The target is a DUF86 domain-containing protein from Thermofilum.

Target sequence: MRPSFLKRMERFNKGLEILEELRNYEIDKFLTDLKLLSIAERNIQVCTEFIVDFSSYILSKLKVEVPDTYREIIRKVREEGIIDENLEKKLQGIVGLRNIIVHMYADIDAEIIYDNLEDIIQTLREAAAKLLEFSKAKNIDP

Starting binder sequence: SPMVKEALRIAFLAAFKLMKYGDPKYKDAQLTDEEFEKILDMLEDLIKQLIKLKAGDPSVTEEQVLAQDEELEAVVNAN

All structures and outcomes here are computed rather than measured, so experiments might show something different.

## Design 1: L50Y

Q: Leu50, in the binder's second helix, rests against target Met104. For predicted binding, is L50Y an upgrade or a downgrade?

A: Neither; a sideways move, so the starting binder remains the template. Tyr50 touches target His103 as well as Met104, but binder Lys54 loses Met104, possibly cancelling the gain.

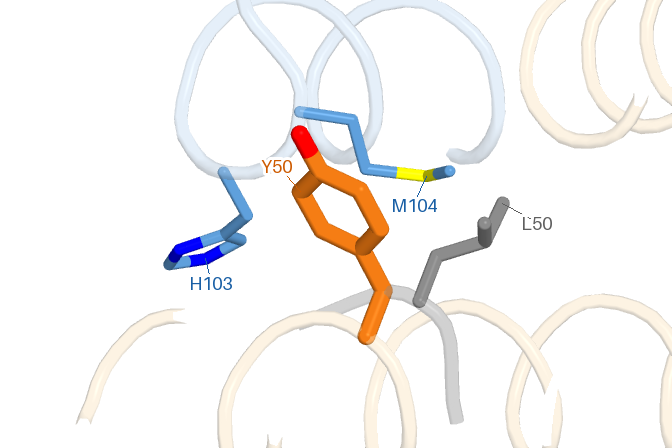
L50Y beside target His103 and Met104, with the old side chain gray, the new one orange and target residues blue. Here and below, any dashes link polar atoms that lie close in one sampled model; some don't hold up in repeat predictions, and the text doesn't count them.

## Design 2: Y21F

Q: Tyr21, in the binder's first helix, touches and hydrogen-bonds to target Lys89. Assume Y21F is introduced. Is binding predicted to drop?

A: No, it is predicted to stay level. Phe21 still touches Lys89, suggesting that the hydrogen bond contributes little.

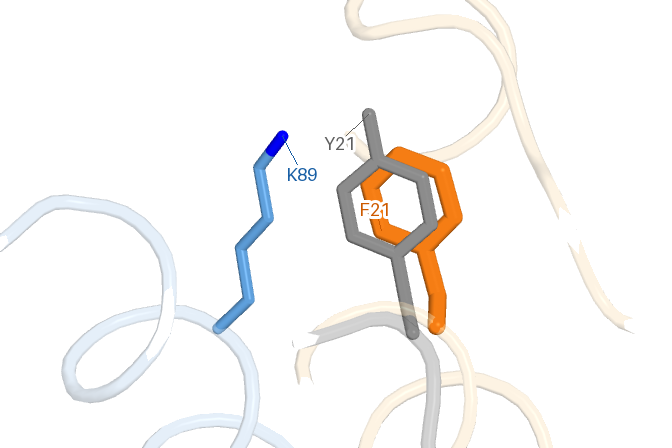
Y21F beside target Lys89.

## Design 3: F16I

Q: Binder Phe16, in helix 1, contacts target Leu97, Ile112, Asn116 and Ile120. How does F16I affect the bound state?

A: The modelled complex is stabilised, and this becomes the template. Ile16 keeps only Asn116, but binder Leu13 now meets target Ile112, and binder Ala15 meets target Gly96 and Leu97. A smaller hydrophobic residue may let the helix settle closer.

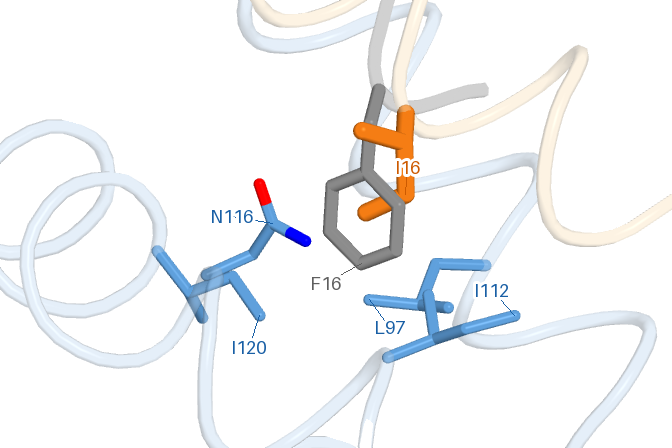
F16I among target Leu97, Ile112, Asn116 and Ile120.

## Design 4: L8E

Q: Binder Leu8, in helix 1, lies against target Met104 and Asp107. What does L8E do to affinity?

A: It leaves predicted affinity about unchanged. Glu8 touches target Met104 and Ala106, at a site perhaps exposed enough to tolerate charge.

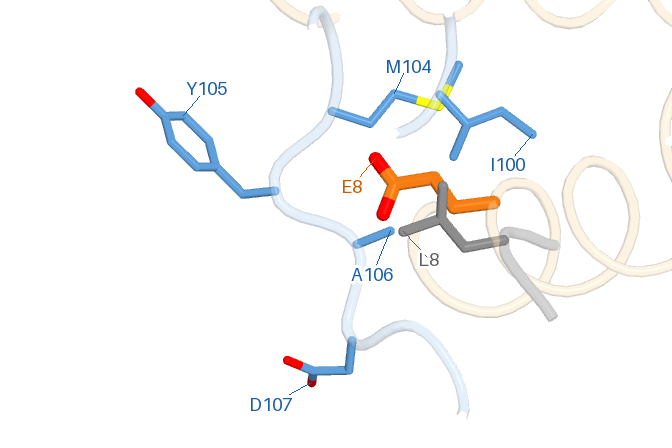
L8E near target Met104, Ala106 and Asp107.

## Design 5: D33T

Q: Binder Asp33, in helix 2, forms a salt bridge with target Lys89 but sits near the like-charged target Glu85. What is the net effect of D33T?

A: No net effect on binding is predicted. Thr33 hydrogen-bonds to Glu85, and removing both an attraction and a repulsion probably evens out.

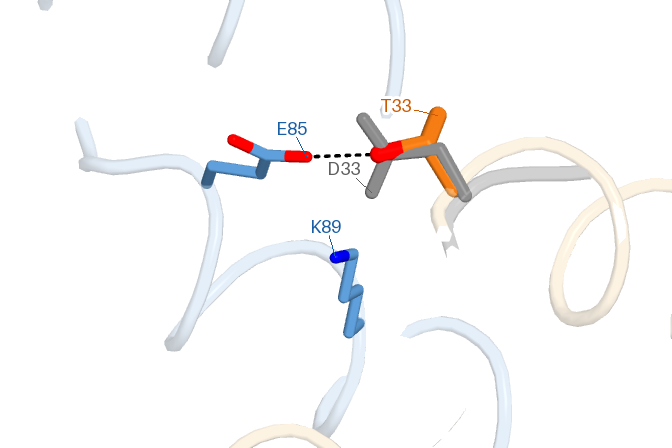
D33T with target Glu85 and Lys89.

## Design 6: I16K

Q: Binder Ile16 touches target Asn116. Does I16K leave binding intact?

A: No, it impairs predicted binding. Lys16 still reaches Asn116, but binder Leu13 loses target Ile112 and binder Ala15 loses target Gly96. A charge is probably costly beside this hydrophobic patch.

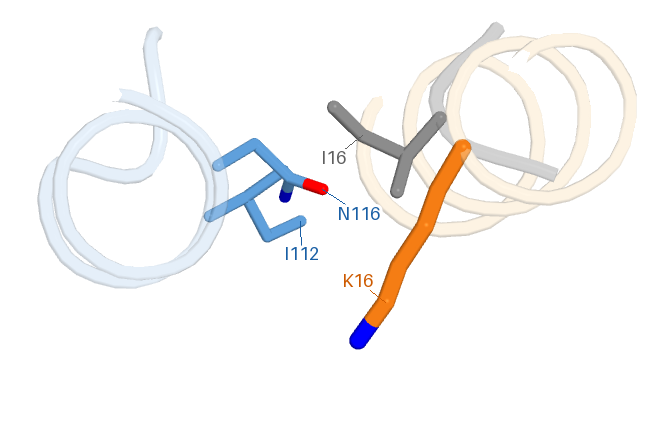
I16K beside target Ile112 and Asn116.

## Design 7: L8Y

Q: Binder Leu8 contacts target Met104 and Asp107. Is L8Y an upgrade or a downgrade?

A: Neither, by prediction. Tyr8 retains only Met104, so the extra bulk seems to find nothing more to grip.

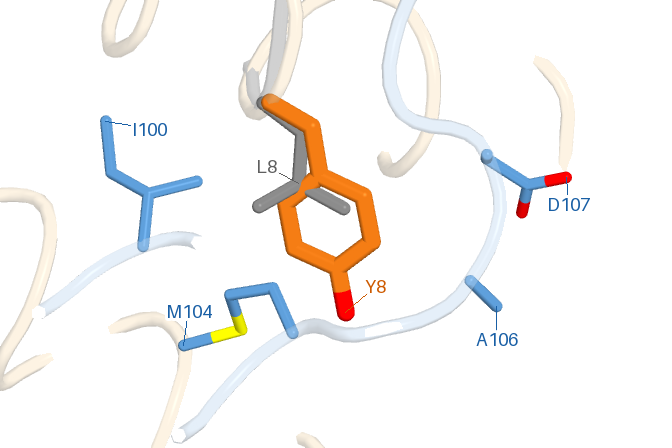
L8Y near target Met104 and Asp107.

## Design 8: F36Q+E44Q

Q: In binder helix 2, Phe36 lies against target Lys89 and Gln92, while Glu44 forms a salt bridge with target Arg71. With F36Q+E44Q, is binding predicted to drop?

A: Yes, it is. Gln36 keeps only Lys89, and Gln44 touches Arg71 with a hydrogen bond replacing the salt bridge. Reduced packing, weaker charge attraction or both could be responsible.

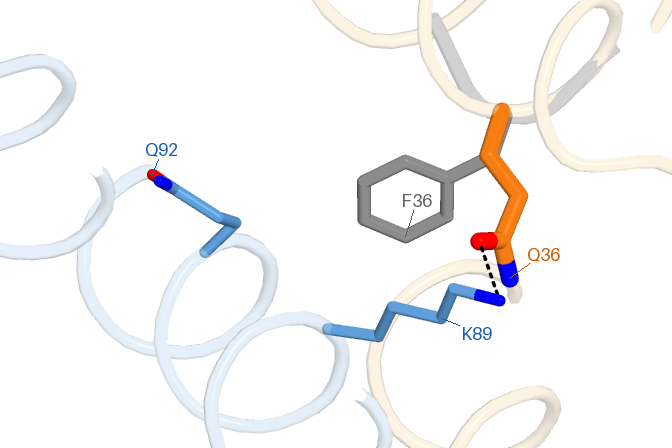
F36Q beside target Lys89 and Gln92.

## Design 9: R9F

Q: Binder Arg9, in helix 1, only grazes target Ile112. How would you characterise the impact of R9F on the bound state?

A: Its computed stability is essentially unaltered. Phe9 settles against Ile112, but binder Tyr21 loses target Lys89, which may offset the gain.

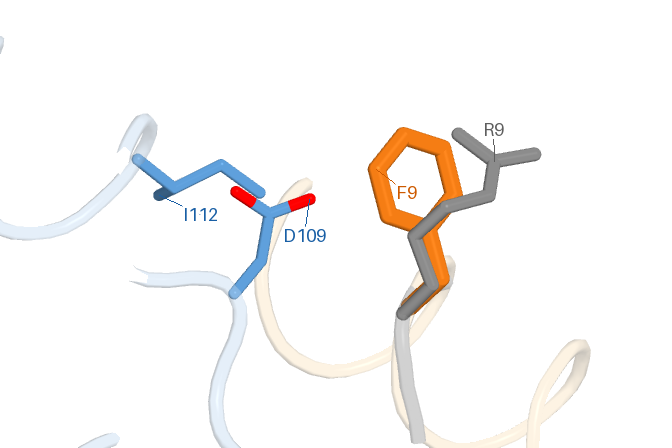
R9F near target Asp109 and Ile112.

## Design 10: F12M

Q: Binder Phe12, in helix 1, nestles among target Leu97, Ile100, Ile108, Ile112 and Ile113. What does F12M do to affinity?

A: It raises predicted affinity, and the mutation joins the template. Met12 keeps those contacts and adds target Asp109. A flexible chain may fit this hydrophobic pocket better than a rigid ring.

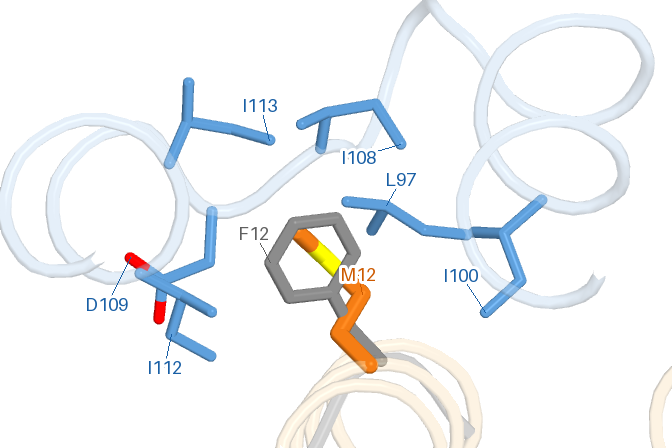
F12M among target Leu97, Ile100, Ile108, Asp109, Ile112 and Ile113.

## Design 11: D23N

Q: Asp23, in a binder loop, touches target Lys90 and lies near the negative charge of target Asp119. What is the net effect of D23N on binding?

A: None is predicted. Asn23 merely brushes both residues, so lost contact may balance the relief from repulsion.

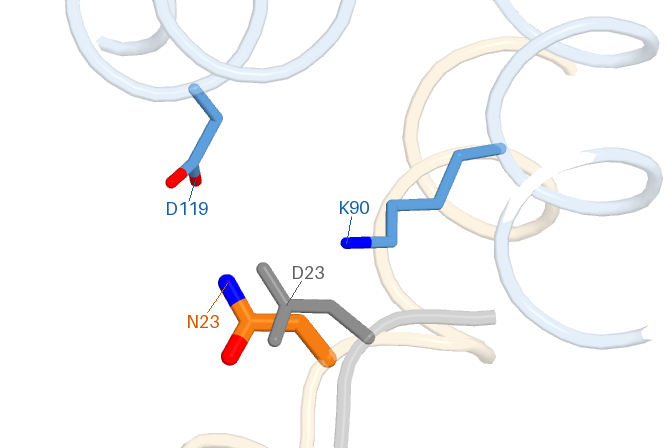
D23N with target Lys90 and Asp119.

## Design 12: I16F+L40D

Q: Binder Ile16 touches target Asn116, and binder Leu40, in helix 2, lies against target Arg71 and Gln92. Does I16F+L40D leave binding intact?

A: No, it severely impairs predicted binding. Phe16 regains its earlier contacts, while binder Ala15 loses target Leu97. Asp40 forms a salt bridge with Arg71 but loses Gln92. Design 3 suggests that Phe16 is partly responsible; partly burying a charge at position 40 may also hurt, but that mutation is not tested alone.

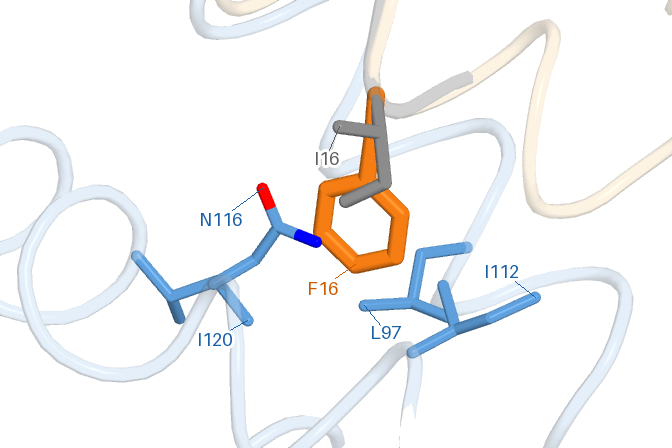
I16F among target Leu97, Ile112, Asn116 and Ile120.

## Design 13: Y21S

Q: In the current template, binder Tyr21 has no lasting contact with the target. Is Y21S an upgrade or a downgrade?

A: A predicted upgrade, and it becomes the template. Ser21 only skims target Lys89, so the contacts do not explain the gain.

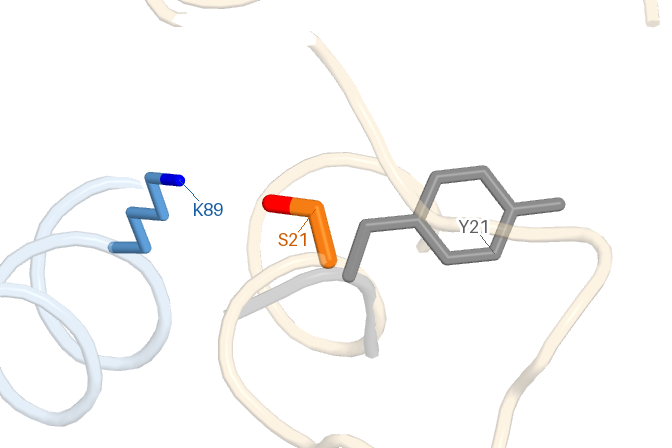
Y21S near target Lys89.

## Design 14: M12R+K54T

Q: Binder Met12 occupies the hydrophobic pocket. Binder Lys54, in helix 2, touches target Met104 and hydrogen-bonds to the backbone of target His103. With M12R+K54T, is binding predicted to drop?

A: No, it is predicted to hold steady. Arg12 keeps target Ile100, Ile108 and Ile112 and hydrogen-bonds to the backbone of target Asp107; Thr54 keeps only Met104. Arginine's flexible stem may partly mimic methionine, although the mutations could mask each other.

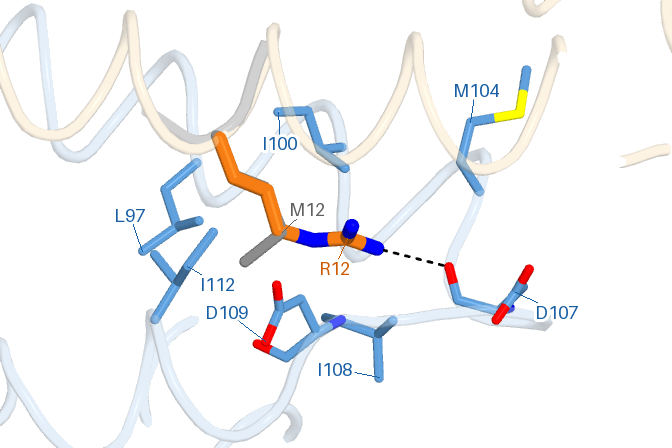
M12R among target Ile100, Asp107, Ile108 and Ile112.

## Design 15: M19F

Q: Binder Met19, in helix 1, contacts target Lys90, Ile94, Asp119 and Ile120. How does M19F affect the bound state?

A: Its modelled stability stays about the same. Phe19 adds target Thr123, but binder Lys20 loses its hydrogen bond to target Asn116, perhaps an even trade.

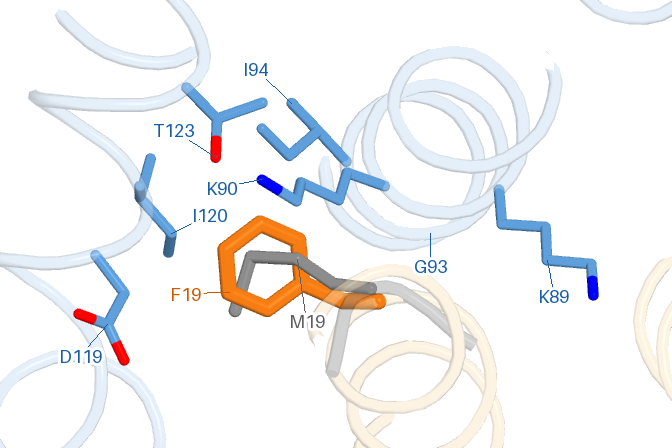
M19F among target Lys90, Ile94, Asp119, Ile120 and Thr123.

## Design 16: L8A+D69A

Q: Binder Leu8 touches target Met104 and Asp107, while Asp69, in binder helix 3, makes no consistent target contact. What does L8A+D69A do to affinity?

A: It raises predicted affinity, and both mutations enter the template. Ala8 hardly reaches the target, but binder Arg9 meets target Asp109, binder Leu50 meets Met104, and binder Lys54 trades its backbone hydrogen bond for a salt bridge with Asp107. Less bulk at position 8 may let the target's loop approach, though neither mutation can be credited alone.

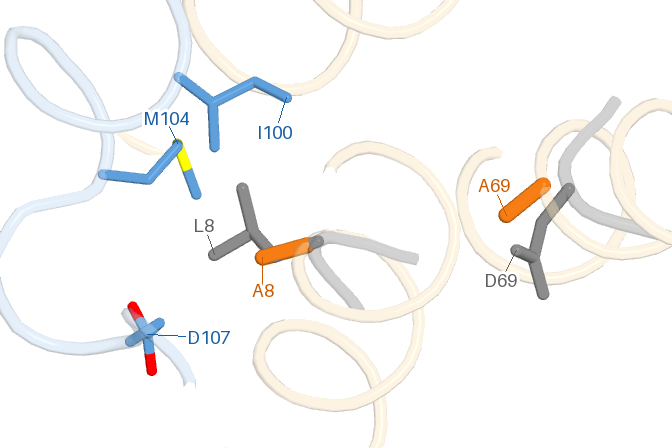
L8A+D69A, with target Ile100, Met104 and Asp107.

## Design 17: Y26R

Q: Tyr26, in a binder loop, touches and hydrogen-bonds to target Asp119. Does Y26R leave binding intact?

A: Yes, predicted binding is essentially untouched. Arg26 forms a salt bridge with Asp119 while binder Lys25 loses its own, apparently just exchanging partners.

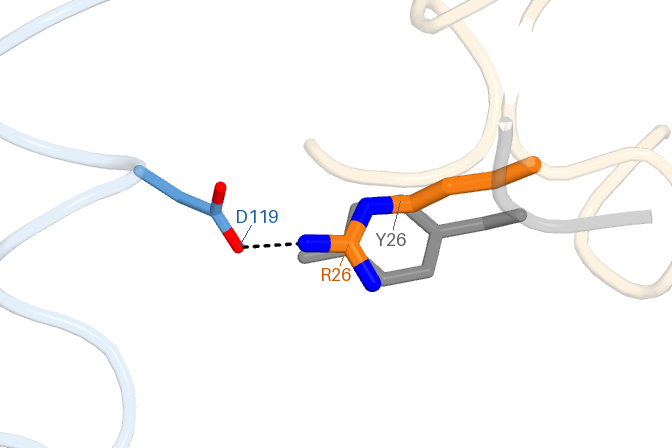
Y26R beside target Asp119.

## What the target wants

The best design carries L8A+F12M+F16I+Y21S+D69A and is predicted to bind far better than the start, with a confidently modelled interface.

Final binder sequence: SPMVKEAARIAMLAAIKLMKSGDPKYKDAQLTDEEFEKILDMLEDLIKQLIKLKAGDPSVTEEQVLAQAEELEAVVNAN

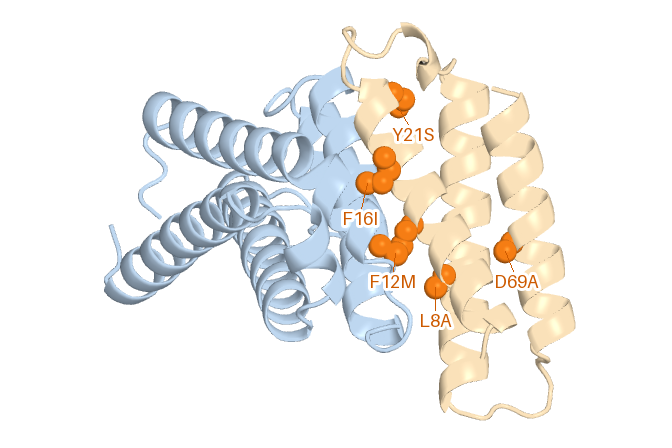
The final complex, with the target pale blue, the binder pale orange and side chains that differ from the start as orange spheres.

The predictions favor a first helix that meets the target's hydrophobic patch around Leu97, Ile100 and Ile112 without excess bulk. On the binder, that means flexible methionine at 12 and compact, hydrophobic isoleucine at 16, alongside Ala11 and Ala15. Position 19 accepts methionine or phenylalanine. Serine is favored at 21, for unclear reasons, as is alanine at 8 when paired with alanine at 69.

In the binder's second helix, the modelled interface uses hydrophobic Phe36 and Leu40 against target Gln92, and acidic Glu37, Asp41 and Glu44 around target Arg71. Binder Ile47, Leu50 and Ile51 cover target Ile100, Met104 and His103, while binder Lys54 pairs with target Asp107.

The predictions argue against phenylalanine or lysine at binder position 16 and, less certainly because the mutations come in pairs, against polar replacements at 36 and 40 or losing the charge at 44. Merely exchanging polar contacts at 23, 26 or 33 brings no predicted gain.